The binder covers a surface of a WH1 domain-containing protein from jawed vertebrates (Gnathostomata). Much of this surface is formed by strands that display aromatic side chains, with a helix and several loops alongside. Every structure and binding effect described here was inferred by computation, and none was observed in an experiment.

The target sequence: IESSICQARATVMIYDDGNKKWLPAGAGPQAFSRVQIYHNPTNNAFRIVGRKMQTDQQVVINCPIVRGLKYNQATANFHQWRDARQVWGLNFGSKEDAALFASGMAHALEVLNSMADAGKYVFGSRLEQQRLEQQERERQEQEQQEREKQERERLERERQAAAGQEAL

The starting design, a minibinder of 72 residues: SESSFEKFVRKLNKEHEKEHKEGEKFLKILKQKLKEGASEEEIIKMVEEFGEKNPVLFLPIEDEIIKVILKQ

In silico complex, binder last:
């Protein structure tokens, strides 16, 4: 159902925010991975899948490509992007592979962003999105606190009713 | 001896370390500009210029930059 729209050879990297370092992804000895962009034409979903080129072919990345993703070509051979959990990087084996993968990513993002008017990355838009998400989180926390307060008040009324019945 | 893969990772992290020092300075400047009441347009321009000058660090530090602006 899914088909690969491009492939490139790269080492998959993950940013370790705790140690402020880039680390190779995956367990065991590090090797080049075959990194592919898969397209599901049924729903126009795209994802990045990378498999080590060793006999075990460990999957080291399986990352959906979402609208508004910033694909950052930090250097000619090192590209990076973010998902919900972490920052990923690709160290390409050649500039040809880097350019091929960047072109595939640009195509995927063009398709995804055209499906929604303002999907292209802009820092100001990312900042506004985060502001709205923070406000919604705060609203949900207030609603939960109100439910907890009401439940606590309900239990206190039950306790007082029980205490009043005993006094009678 | 060091493999070409190990050499690349070392060089990447050396470049990142250099940019991280610039990021620390940037965060201090950003906080001061926010105290001074700088407009959101000015703040966004500063962040975009920082990212152009520090391309390896930008995505790693972006969430911290946003938290500073939103006063987390």
């Amino acid at each position: 159902i899914e088909s690969s729209i491009c492939q490139a050879r790269a080492t998959v990297m993950i940013y370790d925010d705790g140690n402020k370092k880039w680390l190779p992804a995956g367990a065991g000895p590090q090797a080049f991975s075959r990194v592919q962009i898969y397209h599901n034409p049924t729903n126009n979903a795209f994802r990045i899948v990378g498999r080590k080129m060793q006999t075990d072919q460990q999957v080291v990345i399986n990352c959906p490509i979402v609208r508004g993703l910033k694909y950052n070509q930090a250097t000619a051979n090192f590209h990076q992007w973010r998902d919900a959990r972490q920052v990923w990087g690709l160290n390409f084996g050649s500039k040809e592979d880097a350019a091929l993968f960047a072109s595939g990513m640009a195509h995927a993002l063009e398709v995804l962003n055209s499906m929604a008017d303002a999907g292209k990355y802009v820092f100001g838009s990312r900042l506004e999105q985060q502001r709205l998400e923070q406000q919604e989180r705060e609203r949900q926390e207030q609603e939960q606190q109100e439910r907890e307060k009401q439940e606590r008040e309900r239990l206190e009324r039950e306790r007082q009713a029980a205490a009043g019945q005993e006094a009678l | 001896s060091e493999s070409s893969f190990e050499k690349f990772v070392r060089k990447l992290n050396k470049e990142h370390e250099k940019e991280h020092k610039e990021g620390e300075k940037f965060l201090k400047i950003l906080k001061q500009k926010l105290k001074e009441g700088a407009s959101e347009e000015e703040i966004i321009k500063m962040v975009e210029e920082f990212g152009e000058k520090n391309p390896v660090l930008f995505l790693p530090i972006e969430d911290e930059i946003i938290k500073v602006i939103l006063k987390q």

The binder's first helix lay across target M13, Y15, W22 and F78. Its third helix ran from the strand carrying target Q80 and R82 to the helix carrying target F123, R126 and L127, which the binder's second helix also reached. Replacements always refer to the binder, and each variant was built from and compared with the incumbent, the best design up to that point.

The first variant was N13L+L70D. Binder N13 rested against target K21 and W22 and hydrogen-bonded to the W22 backbone, while binder L70 lay against target L127, Q130 and R131. The pair was predicted to destabilize the complex severely, and no reliable pose emerged. Leucine lacks asparagine's hydrogen-bonding amide, and aspartate brings charge to a partly nonpolar contact, so either could have been responsible.

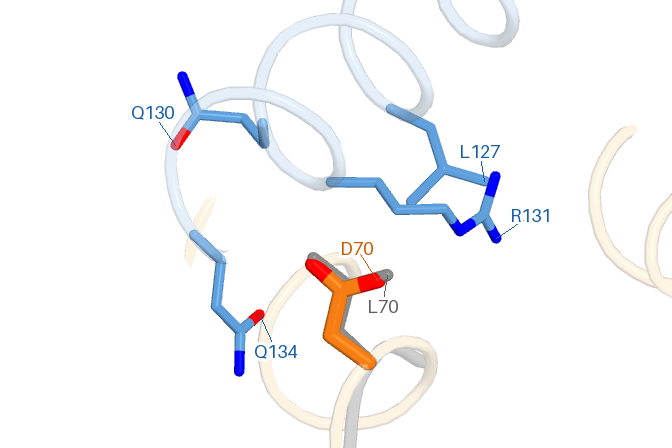
L70D is laid onto the earlier pose near target L127, Q130, R131 and Q134, with the old side chain gray, the new one orange and target residues blue. Throughout, dashed lines are the polar contacts of just the one model drawn; a bond that most other predictions lack is treated as absent in the text.

In H20D+F58I, the binder's histidine had leaned on target K20, and its phenylalanine had grazed target Y121 and F123. This variant ranked worse. Neither new residue kept a steady contact, and the pose shifted: the binder gained contacts around the target helix but lost others at target W22 and N72. The two rings may have helped to seat the binder, though their effects could not be separated.

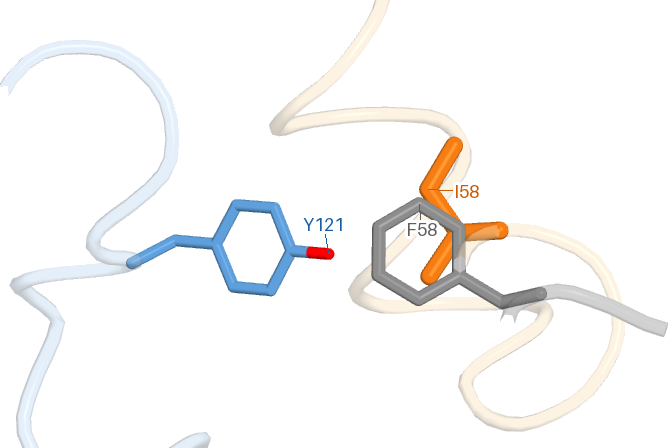
F58I is shown near target Y121, with the old binder laid onto the new pose.

L59R replaced a binder leucine that nestled among target K70, N72, Q80 and W81, its backbone hydrogen-bonded to target R82. By the model, the variant was far less likely to bind, and it had no dependable pose. A long, positive side chain probably suited neither the shape of this site nor the nearby lysine and arginine.

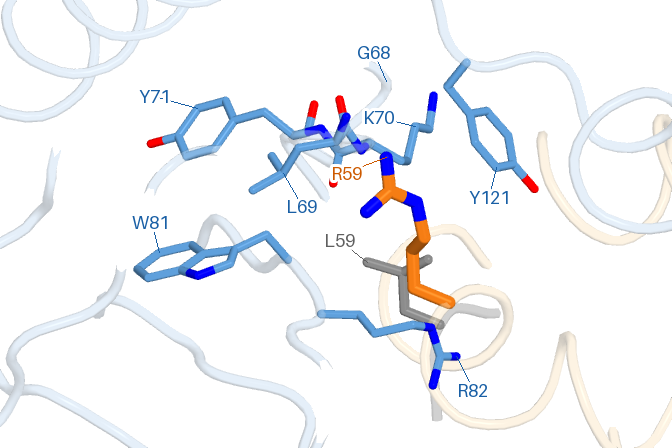
L59R is laid onto the earlier pose among target residues including K70, W81, R82 and Y121.

L59G removed the same leucine's side chain from its place against target K70, N72, Q80 and W81. This was predicted to diminish binding sharply, and the model could not place the binder with confidence. Glycine can still form backbone hydrogen bonds, but it fills no space and favors helices poorly. The result suggested that the leucine's nonpolar bulk mattered.

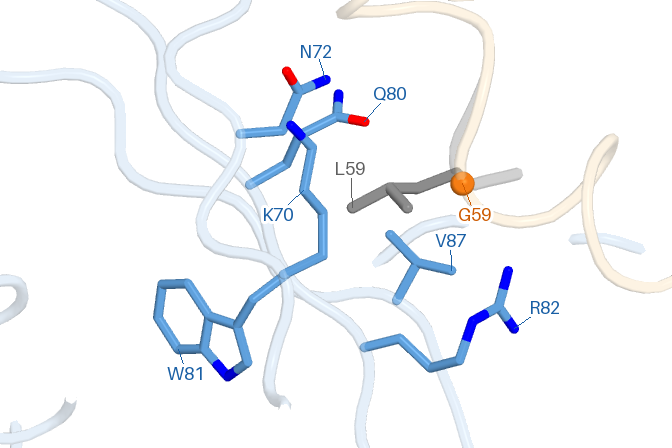
L59G is laid onto the earlier pose beside target K70, N72, Q80, W81, R82 and V87.

N13L was then tried alone, changing the binder asparagine that touched target K21 and bonded to the backbone of target W22. It ranked far worse, with no trustworthy pose. Leucine is similar in size, so the missing hydrogen bond was the likely cause. This replacement was enough to account for the first variant's result, which left the effect of L70D unknown.

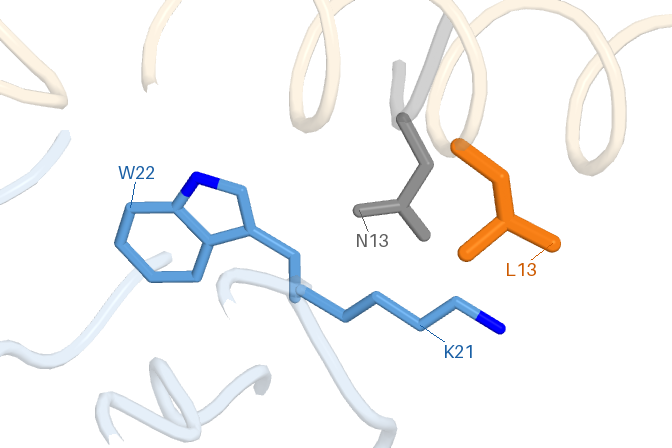
N13L is laid onto the earlier pose next to target K21 and W22.

I44A shortened a residue of the binder's second helix that pressed against target F123 and G124. The replacement was predicted to stabilize the complex, and the variant became the incumbent. Alanine only brushed F123, while binder L59 gained a backbone hydrogen bond to target Q80. Perhaps the smaller, helix-favoring residue let the binder settle more comfortably.

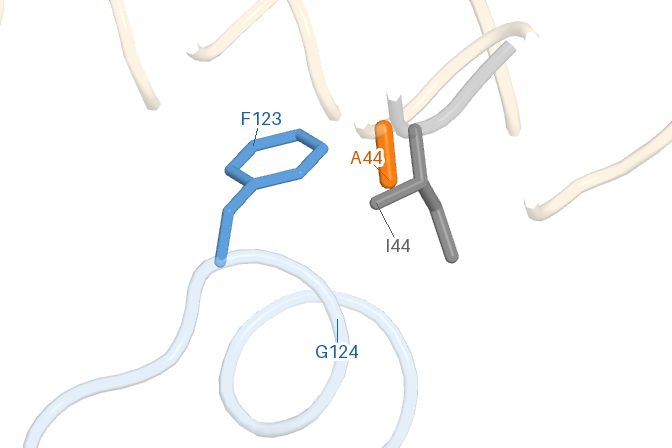
I44A is shown beside target F123 and G124.

A44F+I69V enlarged that alanine, in light contact with target F123, and trimmed binder I69, which lay on target F123 and L127. Together they were expected to hurt binding. The new phenylalanine reached target F123, G124 and L127, whereas the valine kept L127 but lost F123. Crowding at position 44 would fit the preceding result, but the shorter residue at 69 could equally have been the cause.

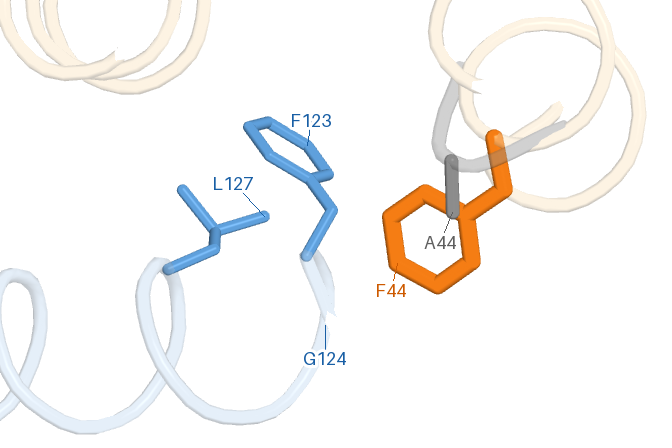
A44F is shown with target F123, G124 and L127.

Binder L12, which sat against target W22 and F78, was changed in L12Y. The model made this variant much less likely to bind. Tyrosine touched the same two rings, but hydrogen bonds were lost between binder H16 and the target K20 backbone, and between the binder L59 backbone and target Q80. The larger side chain may have wedged the partners out of alignment.

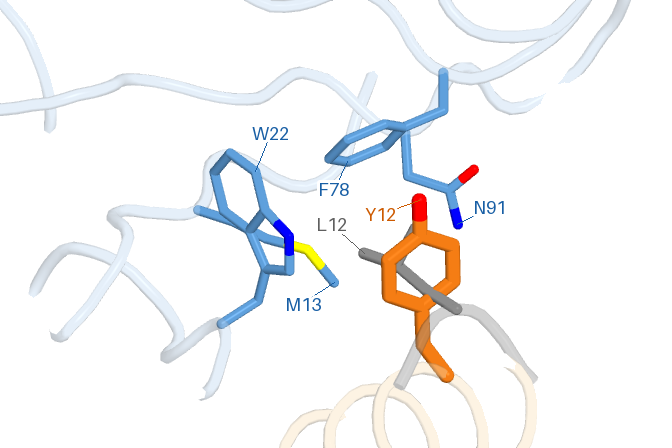
L12Y is shown among target M13, W22, F78 and N91.

G23A added a methyl group in the binder's first helix, where glycine had no steady contact with the target. It ranked worse. Alanine made no steady contact either, so the interface offered no explanation. Although alanine usually suits a helix, there may have been little room for it within the binder's own fold.

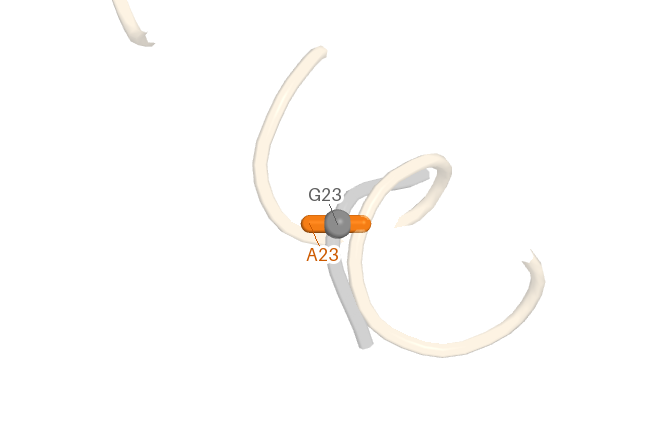
G23A is shown with no target residue close enough to be drawn.

L57V altered a residue in the binder's third helix that only skimmed target Y15. Binding was predicted to get a boost, and this variant took over as incumbent, carrying I44A with it. Valine had no lasting contact with the target. The contacts did not explain the gain, which may have come from packing inside the binder.

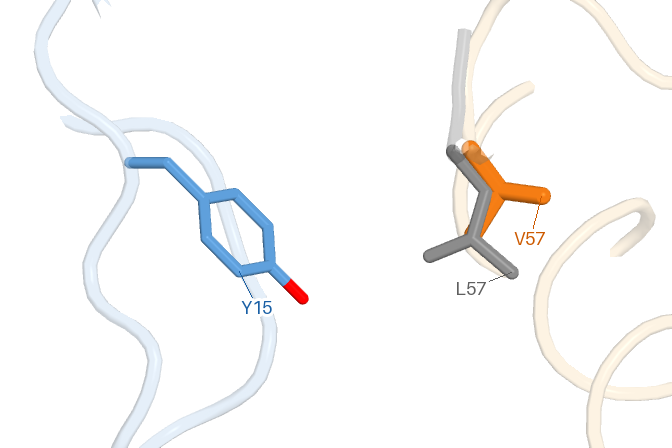
L57V is shown near target Y15.

With V9M, a longer side chain replaced the binder valine resting on target M13. The change was expected to hurt binding. Methionine kept that contact and also reached target P24, but binder N13 lost its packing against target W22, and binder L59 lost its backbone bond to target Q80. The extra reach seemed to come at the expense of the fit elsewhere.

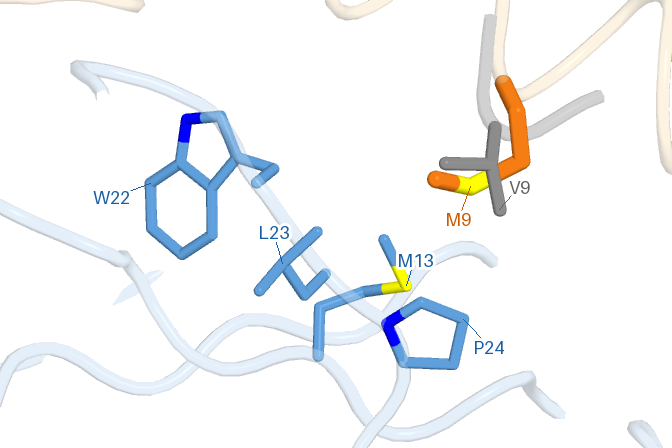
V9M is shown with target M13, W22, L23 and P24.

H16M exchanged a binder histidine that lay against target Y15 and W22 and hydrogen-bonded to both Y15 and the target K20 backbone. The model predicted a large destabilization of the complex and gave no reliable pose. Methionine offers nonpolar surface, but probably could not substitute for a flat ring whose nitrogens donate and accept hydrogen bonds.

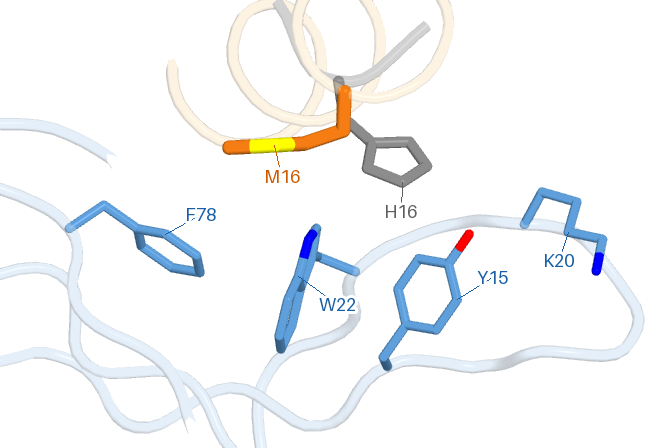
H16M is shown among target Y15, K20, W22 and F78.

N13M returned to the binder asparagine beside target K21 and W22, with its bond to the W22 backbone. This variant ranked far worse and could not be positioned with any certainty. Flexible methionine thus fared like branched leucine, strengthening the inference that this position needed a polar group to pair with the target's backbone.

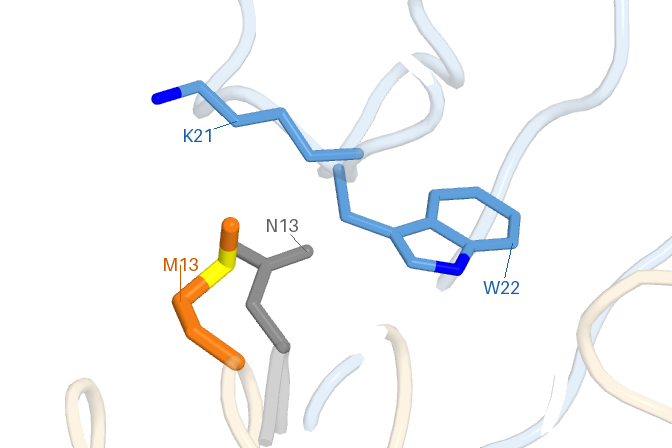
N13M is laid onto the earlier pose beside target K21 and W22.

E48D shortened an acidic binder residue at the very edge of target F123. Predicted binding was essentially unchanged, and the incumbent stayed. Aspartate kept the charge and the same glancing contact, suggesting that the length of this side chain mattered little.

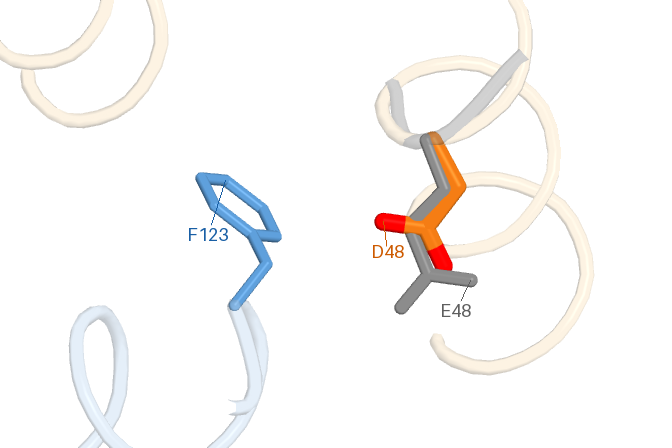
E48D is shown near target F123.

L12I put an isomer in place of the binder leucine against target W22 and F78. The variant ranked about level with the incumbent and was not carried forward. Isoleucine touched both rings; elsewhere, binder E62 gained packing on target R126 and binder L59 lost its backbone bond to target Q80. Set beside tyrosine, it suggested that size mattered more here than branching.

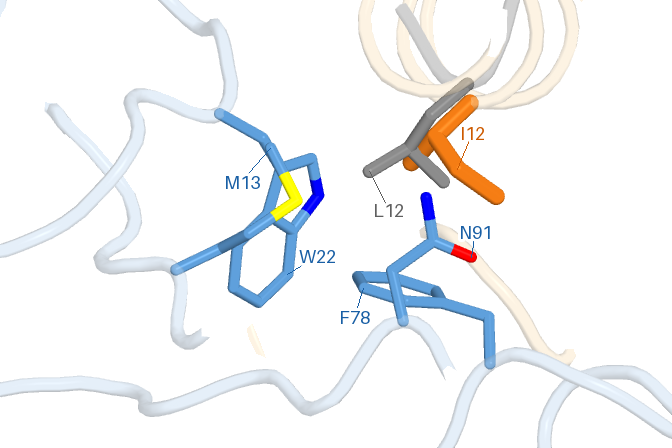
L12I is shown among target M13, W22, F78 and N91.

F5L+E15K made two replacements in the binder's first helix. In the incumbent, F5 lay on the target loop of Q30, A31 and F32, and E15 just reached target T75. The pair was expected to help binding, and both passed into a new incumbent. Leucine kept the loop contacts, lysine settled against T75, and binder F8 gained contact with target F92. A less bulky residue at the loop or the lysine's longer reach might have helped, but neither was tested alone.

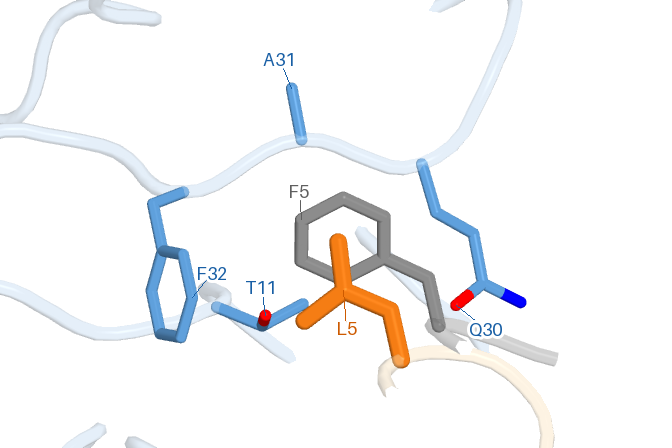
F5L is shown with target T11, Q30, A31 and F32.

E6K reversed the charge of a binder residue in faint contact with target Q30. By the model, the variant was about as likely to bind as the incumbent, which remained. The lysine's backbone hydrogen-bonded to Q30, while binder F8 lost its contact with target F92. Side-chain charge appeared to count for little at this position.

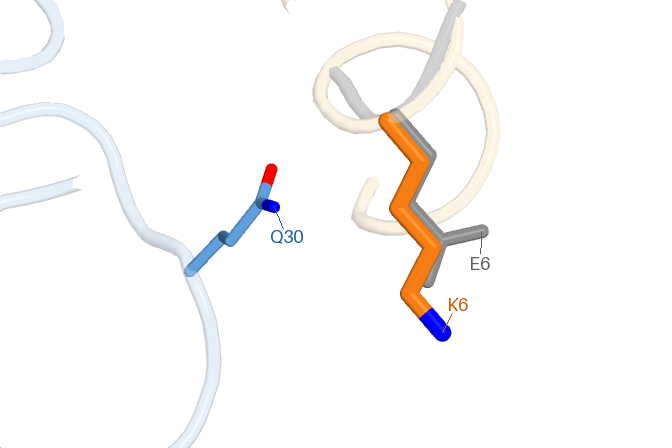
E6K is shown next to target Q30.

L59Y placed a ring where the binder's leucine met target K70, Q80 and W81, with backbone bonds to target Q80 and R82. It was predicted to diminish binding. Tyrosine kept these interactions, reached target N72 and Y121, and hydrogen-bonded to the K70 backbone, but binder F8 moved off target N91 and F92. The ring seemed to fill the site better than arginine or glycine, though at some cost to the seating of the first helix.

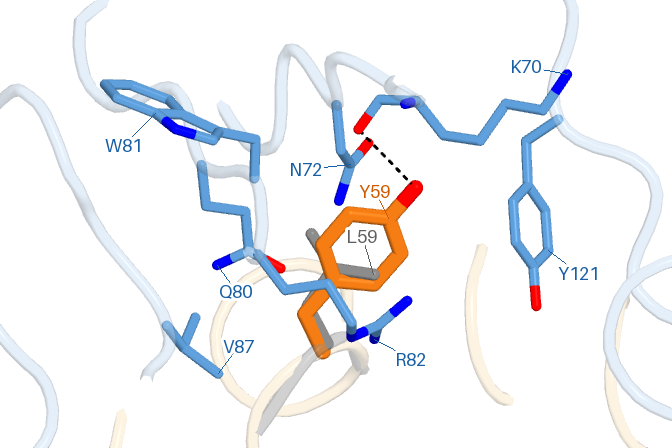
L59Y is shown among target K70, N72, Q80, W81, R82, V87 and Y121.

L5Y+L12E replaced the binder leucine on target Q30, A31 and F32 and the one on target W22 and F78. The variant ranked far worse, and no convincing pose was found. Burying glutamate against aromatic rings is usually costly, which made L12E a plausible cause, but a contribution from the tyrosine could not be excluded.

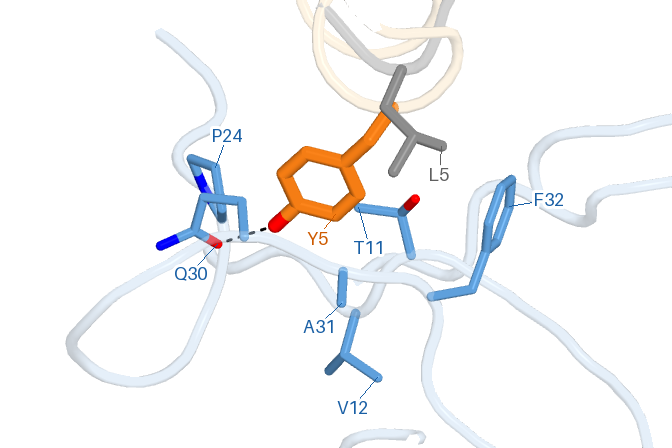
L5Y is shown with target T11, V12, P24, Q30, A31 and F32.

The best design overall carried F5L+E15K+I44A+L57V. It ranked far better than the starting design, and its interface was predicted with confidence.

Its sequence: SESSLEKFVRKLNKKHEKEHKEGEKFLKILKQKLKEGASEEEIAKMVEEFGEKNPVVFLPIEDEIIKVILKQ

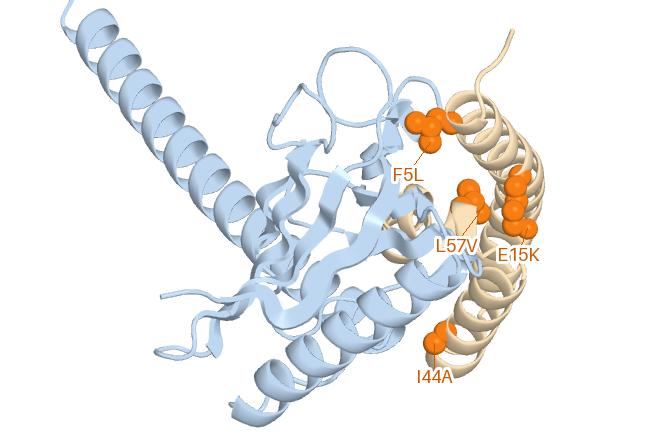
The final complex is shown with the target pale blue, the binder pale orange and the side chains that differ from the start as orange spheres.

For this target, the predictions favor a binder that combines precise hydrogen bonds with nonpolar side chains of moderate size. Around target Y15, K20 and W22, they favor asparagine at binder position 13 and histidine at 16, both bonding to the target's backbone. Position 12 is best served by leucine or isoleucine against target W22 and F78, and position 59 by leucine among target K70, Q80 and W81.

At the edges, the favored binder residues are valine at 9, alanine at 44, and leucine at 5 together with lysine at 15. Glycine at 23 and valine at 57 are also preferred, despite making no steady target contact. In the final model, binder E62 and D63 formed salt bridges with target R82 and R126, and binder I66, I69 and L70 covered the target helix, although none of these was tested by a single replacement.

The predictions argue against nonpolar substitutes at 13 or 16, arginine or glycine at 59, and larger side chains at 9, 12 or 59. Added contacts often came with a worse ranking, so a side chain that preserves the fit of the whole interface is favored over one that merely touches more of the target.